Q: The target is a YlxR domain-containing protein from Chloroflexota, possibly just one domain of it: MPRSSHTPERTCIACGRKLPKRELLRIVRTPEGQIAPDLTGKTAGRGAYLCSSPECWQKGIYRGGLERGLKASLSAQEQKLLLDFYQEQAKMNVAVEG

The starting binder is an antibody Fv: VH: QVQLVQSGGGVVQPGRSLKLSCLASGYTFSVGWMNWVKQRPGRGLEWIGRINPDDGKTHYNQDFKDRFTISRDKSKNTLYLQMNSLRPEDTAVYYCAREDGGIIDDWGQGTLVTVSS VL: DIQMTQSPSTLSASVGDRVTITCKASENVIKLLSWYQQKPGKAPKLLIYGASNLQTGVPSRFSGSGSGTDFTLTISSLQPDDFATYYCGQDFDDPWTFGQGTKVEVK

Modelled complex:
Amino acid sequence: MPRSSHTPERTCIACGRKLPKRELLRIVRTPEGQIAPDLTGKTAGRGAYLCSSPECWQKGIYRGGLERGLKASLSAQEQKLLLDFYQEQAKMNVAVEG
Amino acid sequence: QVQLVQSGGGVVQPGRSLKLSCLASGYTFSVGWMNWVKQRPGRGLEWIGRINPDDGKTHYNQDFKDRFTISRDKSKNTLYLQMNSLRPEDTAVYYCAREDGGIIDDWGQGTLVTVSS
Amino acid sequence: DIQMTQSPSTLSASVGDRVTITCKASENVIKLLSWYQQKPGKAPKLLIYGASNLQTGVPSRFSGSGSGTDFTLTISSLQPDDFATYYCGQDFDDPWTFGQGTKVEVK
């Protein structure tokens, strides 16, 4: 089990903490302009990362963190989709409890 | 509650240097980017730059990058603004300000710097 | 750099007046615009973020609207505590930039 600093790190767009990439969820804006969660980390487009904290998801979605990172507005429907996605991930993954 | 307490200002001659301090308390210091903002009398607000207190990464307004350096000391919960080669146009109140969710929200009380012979 | 232009520079008003301040960005900043209030000798205070979202603790008589390049701060019924200077600021792209301010003063 590696405990190495070689793990890629990214910054949470909401809180600014630098965390291993695997502990963050990527939101992508595709070249076509679609905004969606990116579970693979490989979807083409502009990305922004949020840590698993419910506070960070709330602030990233509603205080402009994601919009600034993605250079695009989030519609109310997109905000709800992202929040619903986060909540579904929290039910399936105990590691997202804050 | 979040508190940002500033110090280090004063009157200095042109060409000299000053280091401003911003002591943070009431939250986890490594969480949230910290910003420096300049306000000249009657001139509004100018963003100088930001630092991520967690890893020390900085972003600067190009107008300030050559003479101003932002740093922090995590062990002291303190941010710094190093100001070199000061000019009369640097006379201003300087604010440190904390981001909450990527928005500048909490501000220090401001530090007056006067550059004059 | 994105230039932020406020108007008017100074506004004379009475308690109870509806006050409107405008802010124009030189480029599309989507909704990434904040409004700040500043009183003499004090630090700015955040009022509105994301063009229209009221910061916690700010009275509901303050509201913001707009997107893209044109933004408005409205005070629905001016109170004595509201005489101050107001700034818009964009956080869409670096460097973050602010308007020159609008001073709201007693008529």

Where do they meet?

A: The site includes target T11 to K18, in strand and loop, a largely helical stretch from E55 to R68, and a loop from K71 to L74. It is rich in lysine and arginine. Binder residues are marked HC or LC for heavy or light chain, and unmarked ones are the target's. Numbering is sequential along each chain. Every structure and every gain, loss or tie here is computed, not measured.

Q: HC V31, in CDR-H1, packs against C15 and R17, and HC I103, in CDR-H3, against R63. Is predicted binding worse or better with HC V31W + HC I103D?

A: Far worse, and the design has no reliable pose. Tryptophan may be too bulky, or aspartate may be a poor replacement for a nonpolar contact along the arginine. The two effects can't be separated.

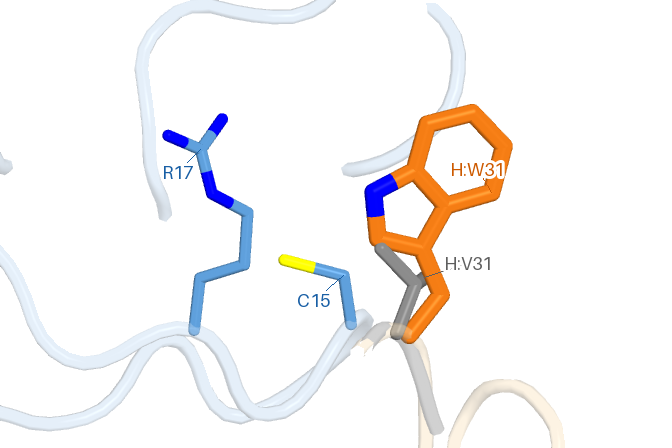
HC V31W overlaid on the earlier pose near C15 and R17, with the old side chain gray, the new one orange and target residues blue. In every panel, a dashed line is a polar contact in that particular model; the description keeps to bonds found in a majority of the models.

Q: LC L32, in CDR-L1, lies against G64, E67 and R68. How would LC L32F change the interaction?

A: It is predicted to weaken it greatly, leaving no trustworthy pose. Leucine fits close to the target's backbone at G64, where a rigid ring may lack room.

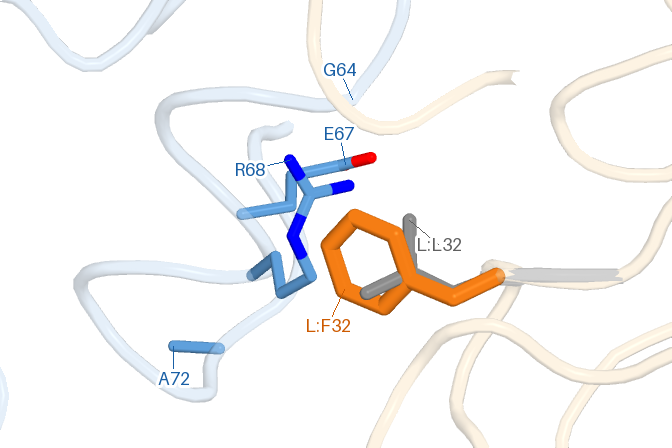
LC L32F overlaid on the earlier pose, with G64, E67, R68 and A72.

Q: HC G32 makes a backbone-to-backbone hydrogen bond with C15, and LC I30 rests on E67 and A72. Briefly: HC G32D + LC I30F and binding?

A: The pair badly impairs predicted binding, and the placement becomes uncertain. Adding a side chain at the glycine could obstruct the backbones' close approach, though the phenylalanine could also be responsible.

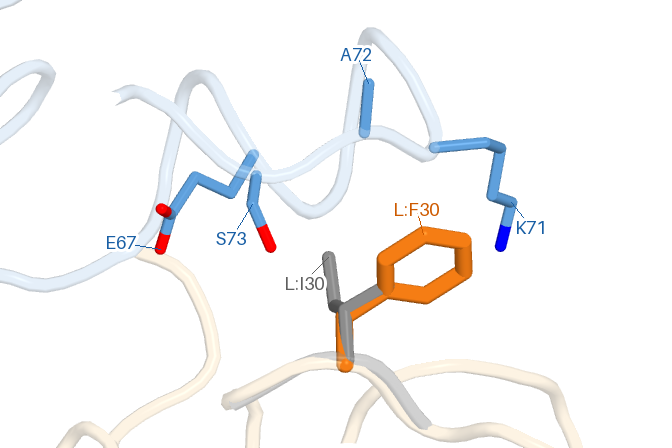
LC I30F overlaid on the earlier pose, with E67, K71, A72 and S73.

Q: The framework residue LC Y49 leans on R63. Suppose HC G32D + LC Y49W were introduced, again replacing the glycine that bonds to C15. What would happen?

A: Predicted binding would fall sharply, with no dependable pose. HC G32D is common to this design and the previous one, which makes it a suspect, but it is never tested alone. The larger ring beside R63 may also hurt.

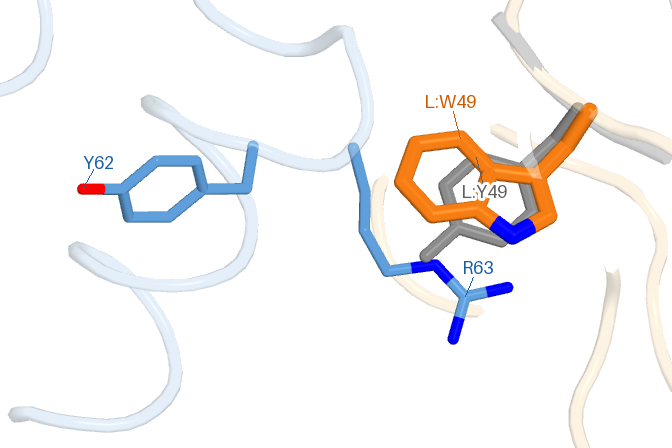
LC Y49W with Y62 and R63.

Q: HC D105, in CDR-H3, forms a salt bridge with R63. What is the expected effect of HC D105Y?

A: It is expected to diminish binding greatly, and no convincing pose emerges. Tyrosine can stack on arginine but cannot balance its charge, so the salt bridge probably matters.

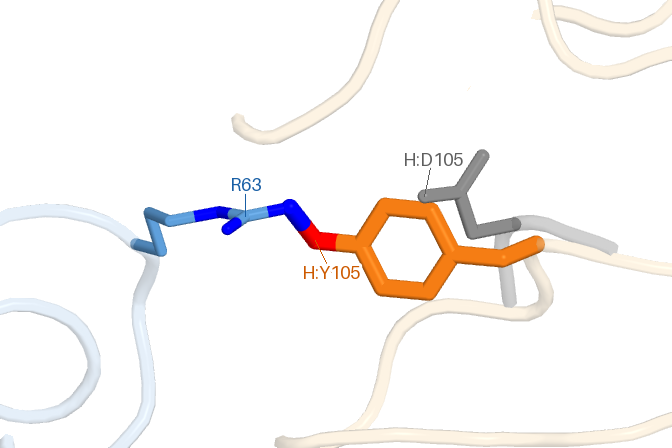
HC D105Y with R63.

Q: HC N52, in CDR-H2, hydrogen-bonds to the backbone of G16. Is predicted binding worse or better with HC N52D?

A: Much worse, with the pose left in doubt. Aspartate has nearly the same shape but lacks the amide's hydrogen-bond donor. If the partner is a backbone carbonyl, it would lose the bond and face repulsion too.

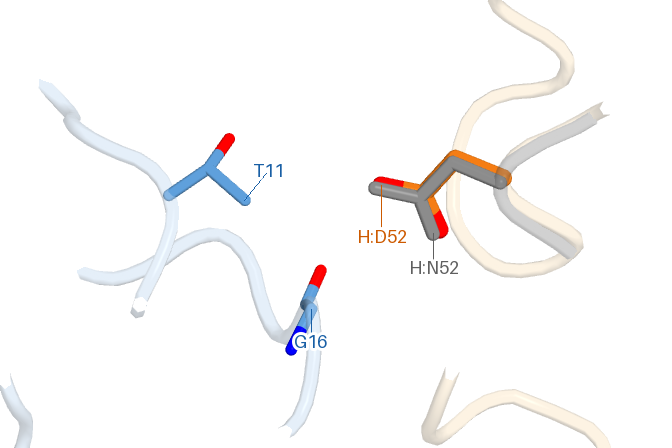
HC N52D overlaid on the earlier pose, with T11 and G16.

Q: LC F92, in CDR-L3, packs against K71 and hydrogen-bonds to it through its own backbone. How would LC F92Y change the interaction?

A: It is predicted to strengthen it, and this design becomes the running best. Tyrosine keeps the same contacts, so they don't explain the gain. Its hydroxyl may simply suit the polar surroundings of a lysine.

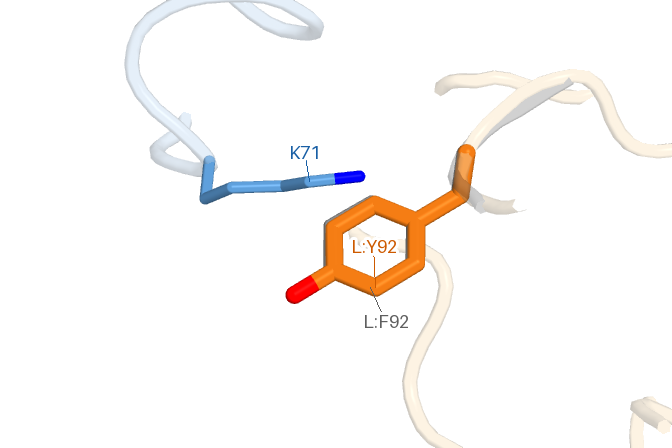
LC F92Y with K71.

Q: With LC F92Y carried forward, HC I103 still lies against R63. Briefly: HC I103V and binding?

A: No appreciable predicted effect, so isoleucine stays. Valine also reaches R63, suggesting that the extra carbon contributes little.

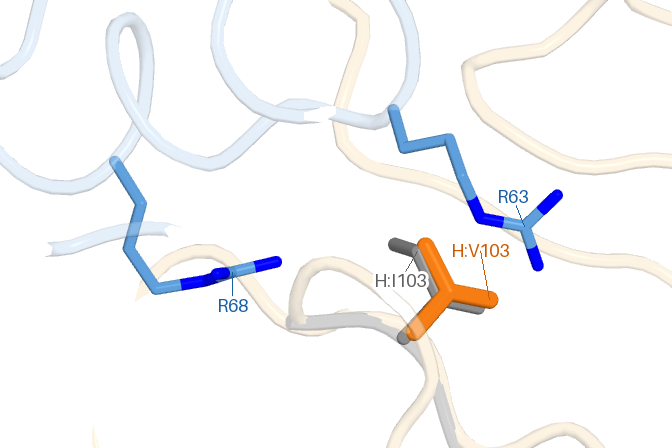
HC I103V with R63 and R68.

Q: LC I30 sits on E67 and A72. Suppose LC I30T were introduced. What would happen?

A: Predicted binding would weaken greatly. Threonine loses that packing and only grazes S73. It is branched like isoleucine, but shorter and more polar, so it probably covers this patch poorly.

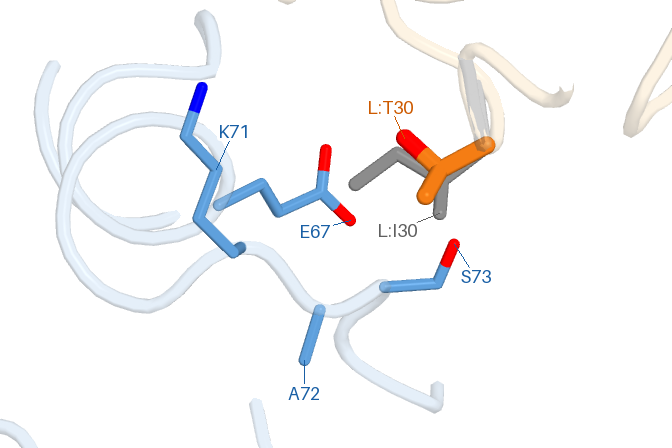
LC I30T with E67, K71, A72 and S73.

Q: HC G101, in CDR-H3, only brushes A14, K59, R63 and G65. What is the expected effect of HC G101W?

A: It is expected to diminish binding severely. Tryptophan does pack against A14, C15, E55, C56 and K59, so the added contacts don't account for the result. The loop may need glycine's small size or backbone flexibility here.

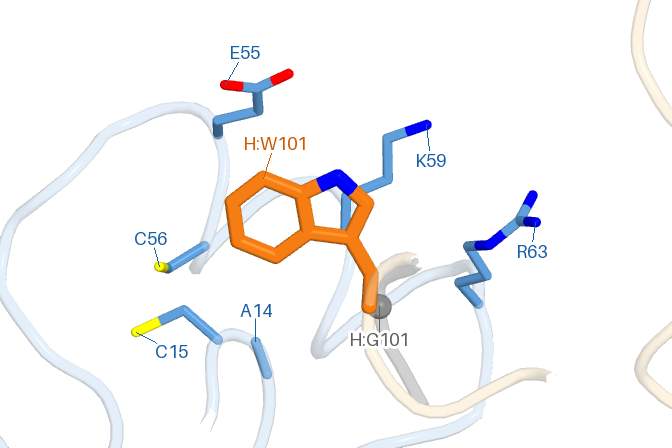
HC G101W with A14, C15, E55, C56, K59 and R63.

Q: LC K31 skims S73, and LC Y49 packs against R63. Is predicted binding worse or better with LC K31H + LC Y49I?

A: Worse, so neither is kept. Histidine packs against and hydrogen-bonds to E67 and S73, isoleucine still meets R63, and HC D55 gains a salt bridge with K18. However, HC I103 loses its contact with R63. Poorer enclosure of that arginine, or removal of a positive charge near E67, may outweigh the gains.

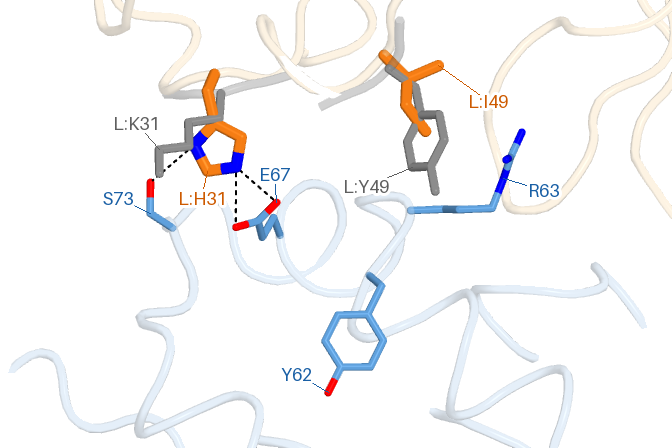
LC K31H + LC Y49I with Y62, R63, E67 and S73.

Q: Back at LC L32, which contacts G64, E67 and R68, how would LC L32S change the interaction?

A: It is predicted to weaken it drastically, without a credible pose. Serine probably leaves a gap. Since phenylalanine also fares badly, the position seems to need leucine's size and shape.

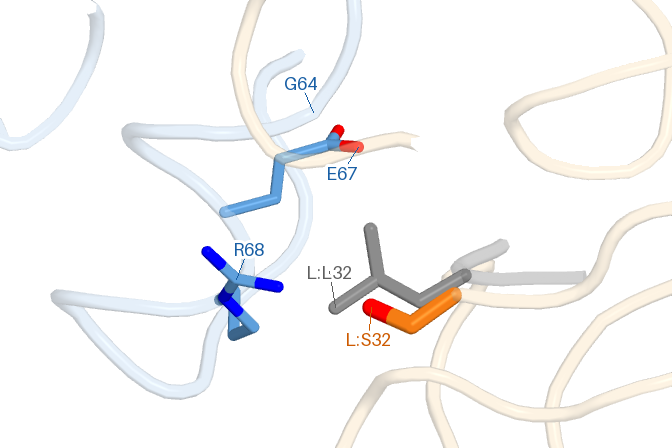
LC L32S with G64, E67 and R68.

Q: HC V31 touches C15 and R17. HC D100, in CDR-H3, has a salt bridge with K59 and a backbone hydrogen bond to R63. Briefly: HC V31I + HC D100F and binding?

A: The pair improves predicted binding and gives the new running best. Phenylalanine gives up the salt bridge but keeps the backbone bond and packs against A14, C15, E55, C56 and K59. Isoleucine retains only R17. Elsewhere, HC W33 gains packing on I13, C15 and G16, while LC Q55 loses its hydrogen bond to R63.

Filling that partly nonpolar patch plausibly helps, as may removing an acid that lies near E55 in the starting design. Neither substitution is tested alone, so the credit belongs to the pair.

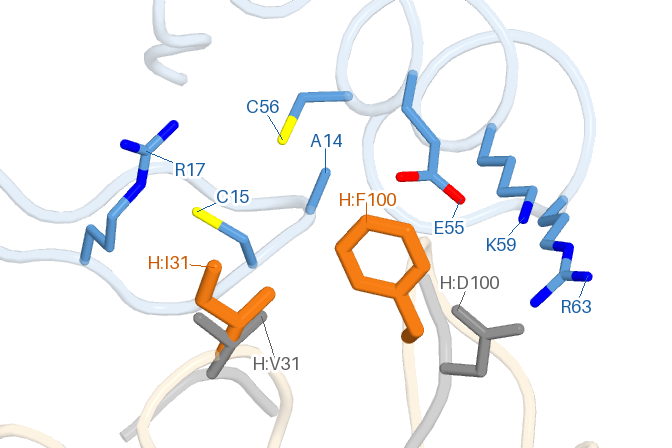
HC V31I + HC D100F with A14, C15, R17, E55, C56, K59 and R63.

Q: In that running best, HC W33 covers T11, I13, C15 and G16, and HC I103 touches R63. Suppose HC W33F + HC I103L were introduced. What would happen?

A: Probably little change in predicted binding, and neither is kept. Leucine still meets R63, but the smaller ring holds only G16. HC G102 loses its backbone hydrogen bond to R68, and the positive HC R50 comes near that arginine. New packing of LC W96 on R68 may compensate, though the contacts don't fully explain the tie.

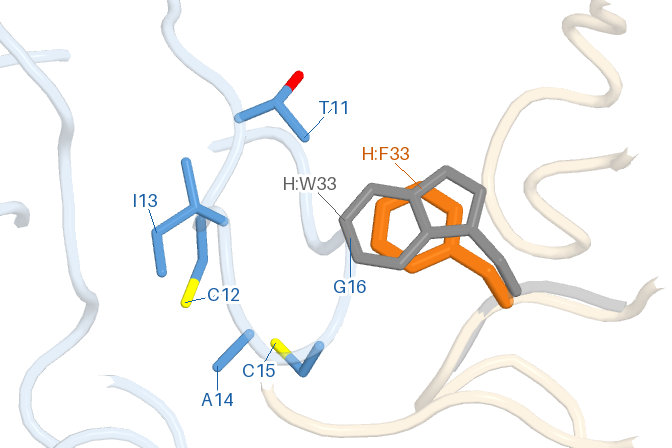
HC W33F with the target stretch from T11 to G16.

Q: HC D55, in CDR-H2, scarcely reaches K18. What is the expected effect of HC D55E?

A: It is expected to have essentially no effect, so aspartate stays. The longer glutamate forms a salt bridge with K18, but pairing flexible side chains may gain little once the costs of ordering them and displacing water are paid.

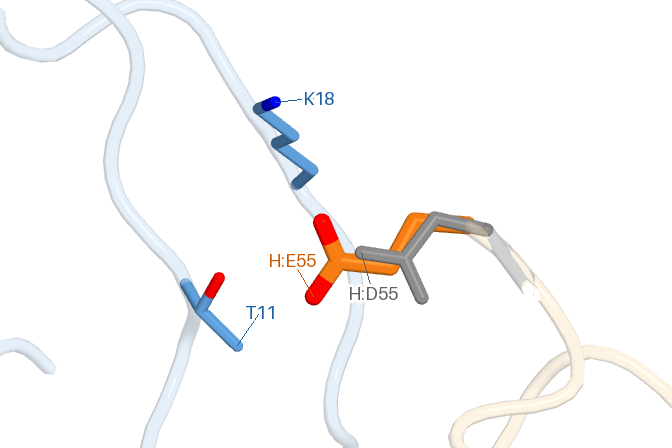
HC D55E with T11 and K18.

Q: HC F100 lies against A14, C15, E55, C56 and K59, and LC I30 now packs only on A72. Is predicted binding worse or better with HC F100L + LC I30M?

A: Far worse. Leucine keeps C15, E55, K59 and the backbone bond to R63, but loses A14 and C56. Methionine reaches E67, K71 and A72. HC W33 also slips off I13 and C15, and HC G102 loses its bond to R68. Leucine may underfill the patch, but methionine could share the blame.

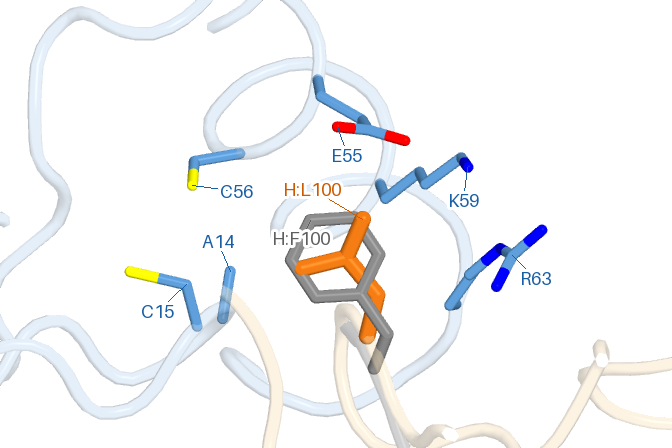
HC F100L with A14, C15, E55, C56, K59 and R63.

Q: Which design is best overall?

A: The one carrying HC V31I + HC D100F + LC F92Y. It is predicted to bind far better than the start, with a confidently modelled interface.

Its sequence is: VH: QVQLVQSGGGVVQPGRSLKLSCLASGYTFSIGWMNWVKQRPGRGLEWIGRINPDDGKTHYNQDFKDRFTISRDKSKNTLYLQMNSLRPEDTAVYYCAREFGGIIDDWGQGTLVTVSS VL: DIQMTQSPSTLSASVGDRVTITCKASENVIKLLSWYQQKPGKAPKLLIYGASNLQTGVPSRFSGSGSGTDFTLTISSLQPDDFATYYCGQDYDDPWTFGQGTKVEVK

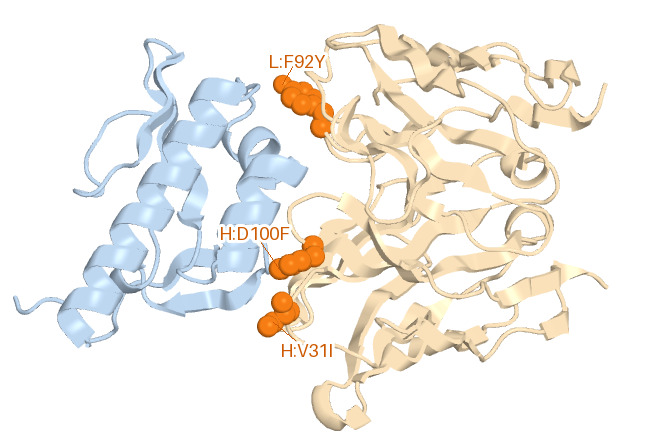
The final complex, with the target pale blue, the binder pale orange and side chains that differ from the start as orange spheres.

Q: What does this target want from a binder?

A: The predictions favor close packing supported by well-placed polar groups. On the heavy chain, they favor an aromatic HC F100 against A14, C15, E55, C56 and K59, together with HC I31 on R17. Beside these, HC G32 and HC G101 make backbone hydrogen bonds, and HC N52 offers a neutral amide to G16. On the light chain, they favor leucine at LC 32, isoleucine at LC 30 and tyrosine at LC 92 against K71.

In the final model, acids meet the target's positive charges: HC D105 at R63, HC E99 and LC D91 at R68, and LC D93 at K71. Of these, only HC D105 is tested. HC 103 tolerates valine and HC 55 glutamate, while HC W33F + HC I103L is tolerated as a pair.

The predictions argue against bulk at HC 101, a ring at LC 32, small polar residues at LC 30 or LC 32, an acid at HC 52 and loss of the acid at HC 105. Less certainly, they argue against aspartate at HC 32. Extra contacts alone don't ensure better predicted binding.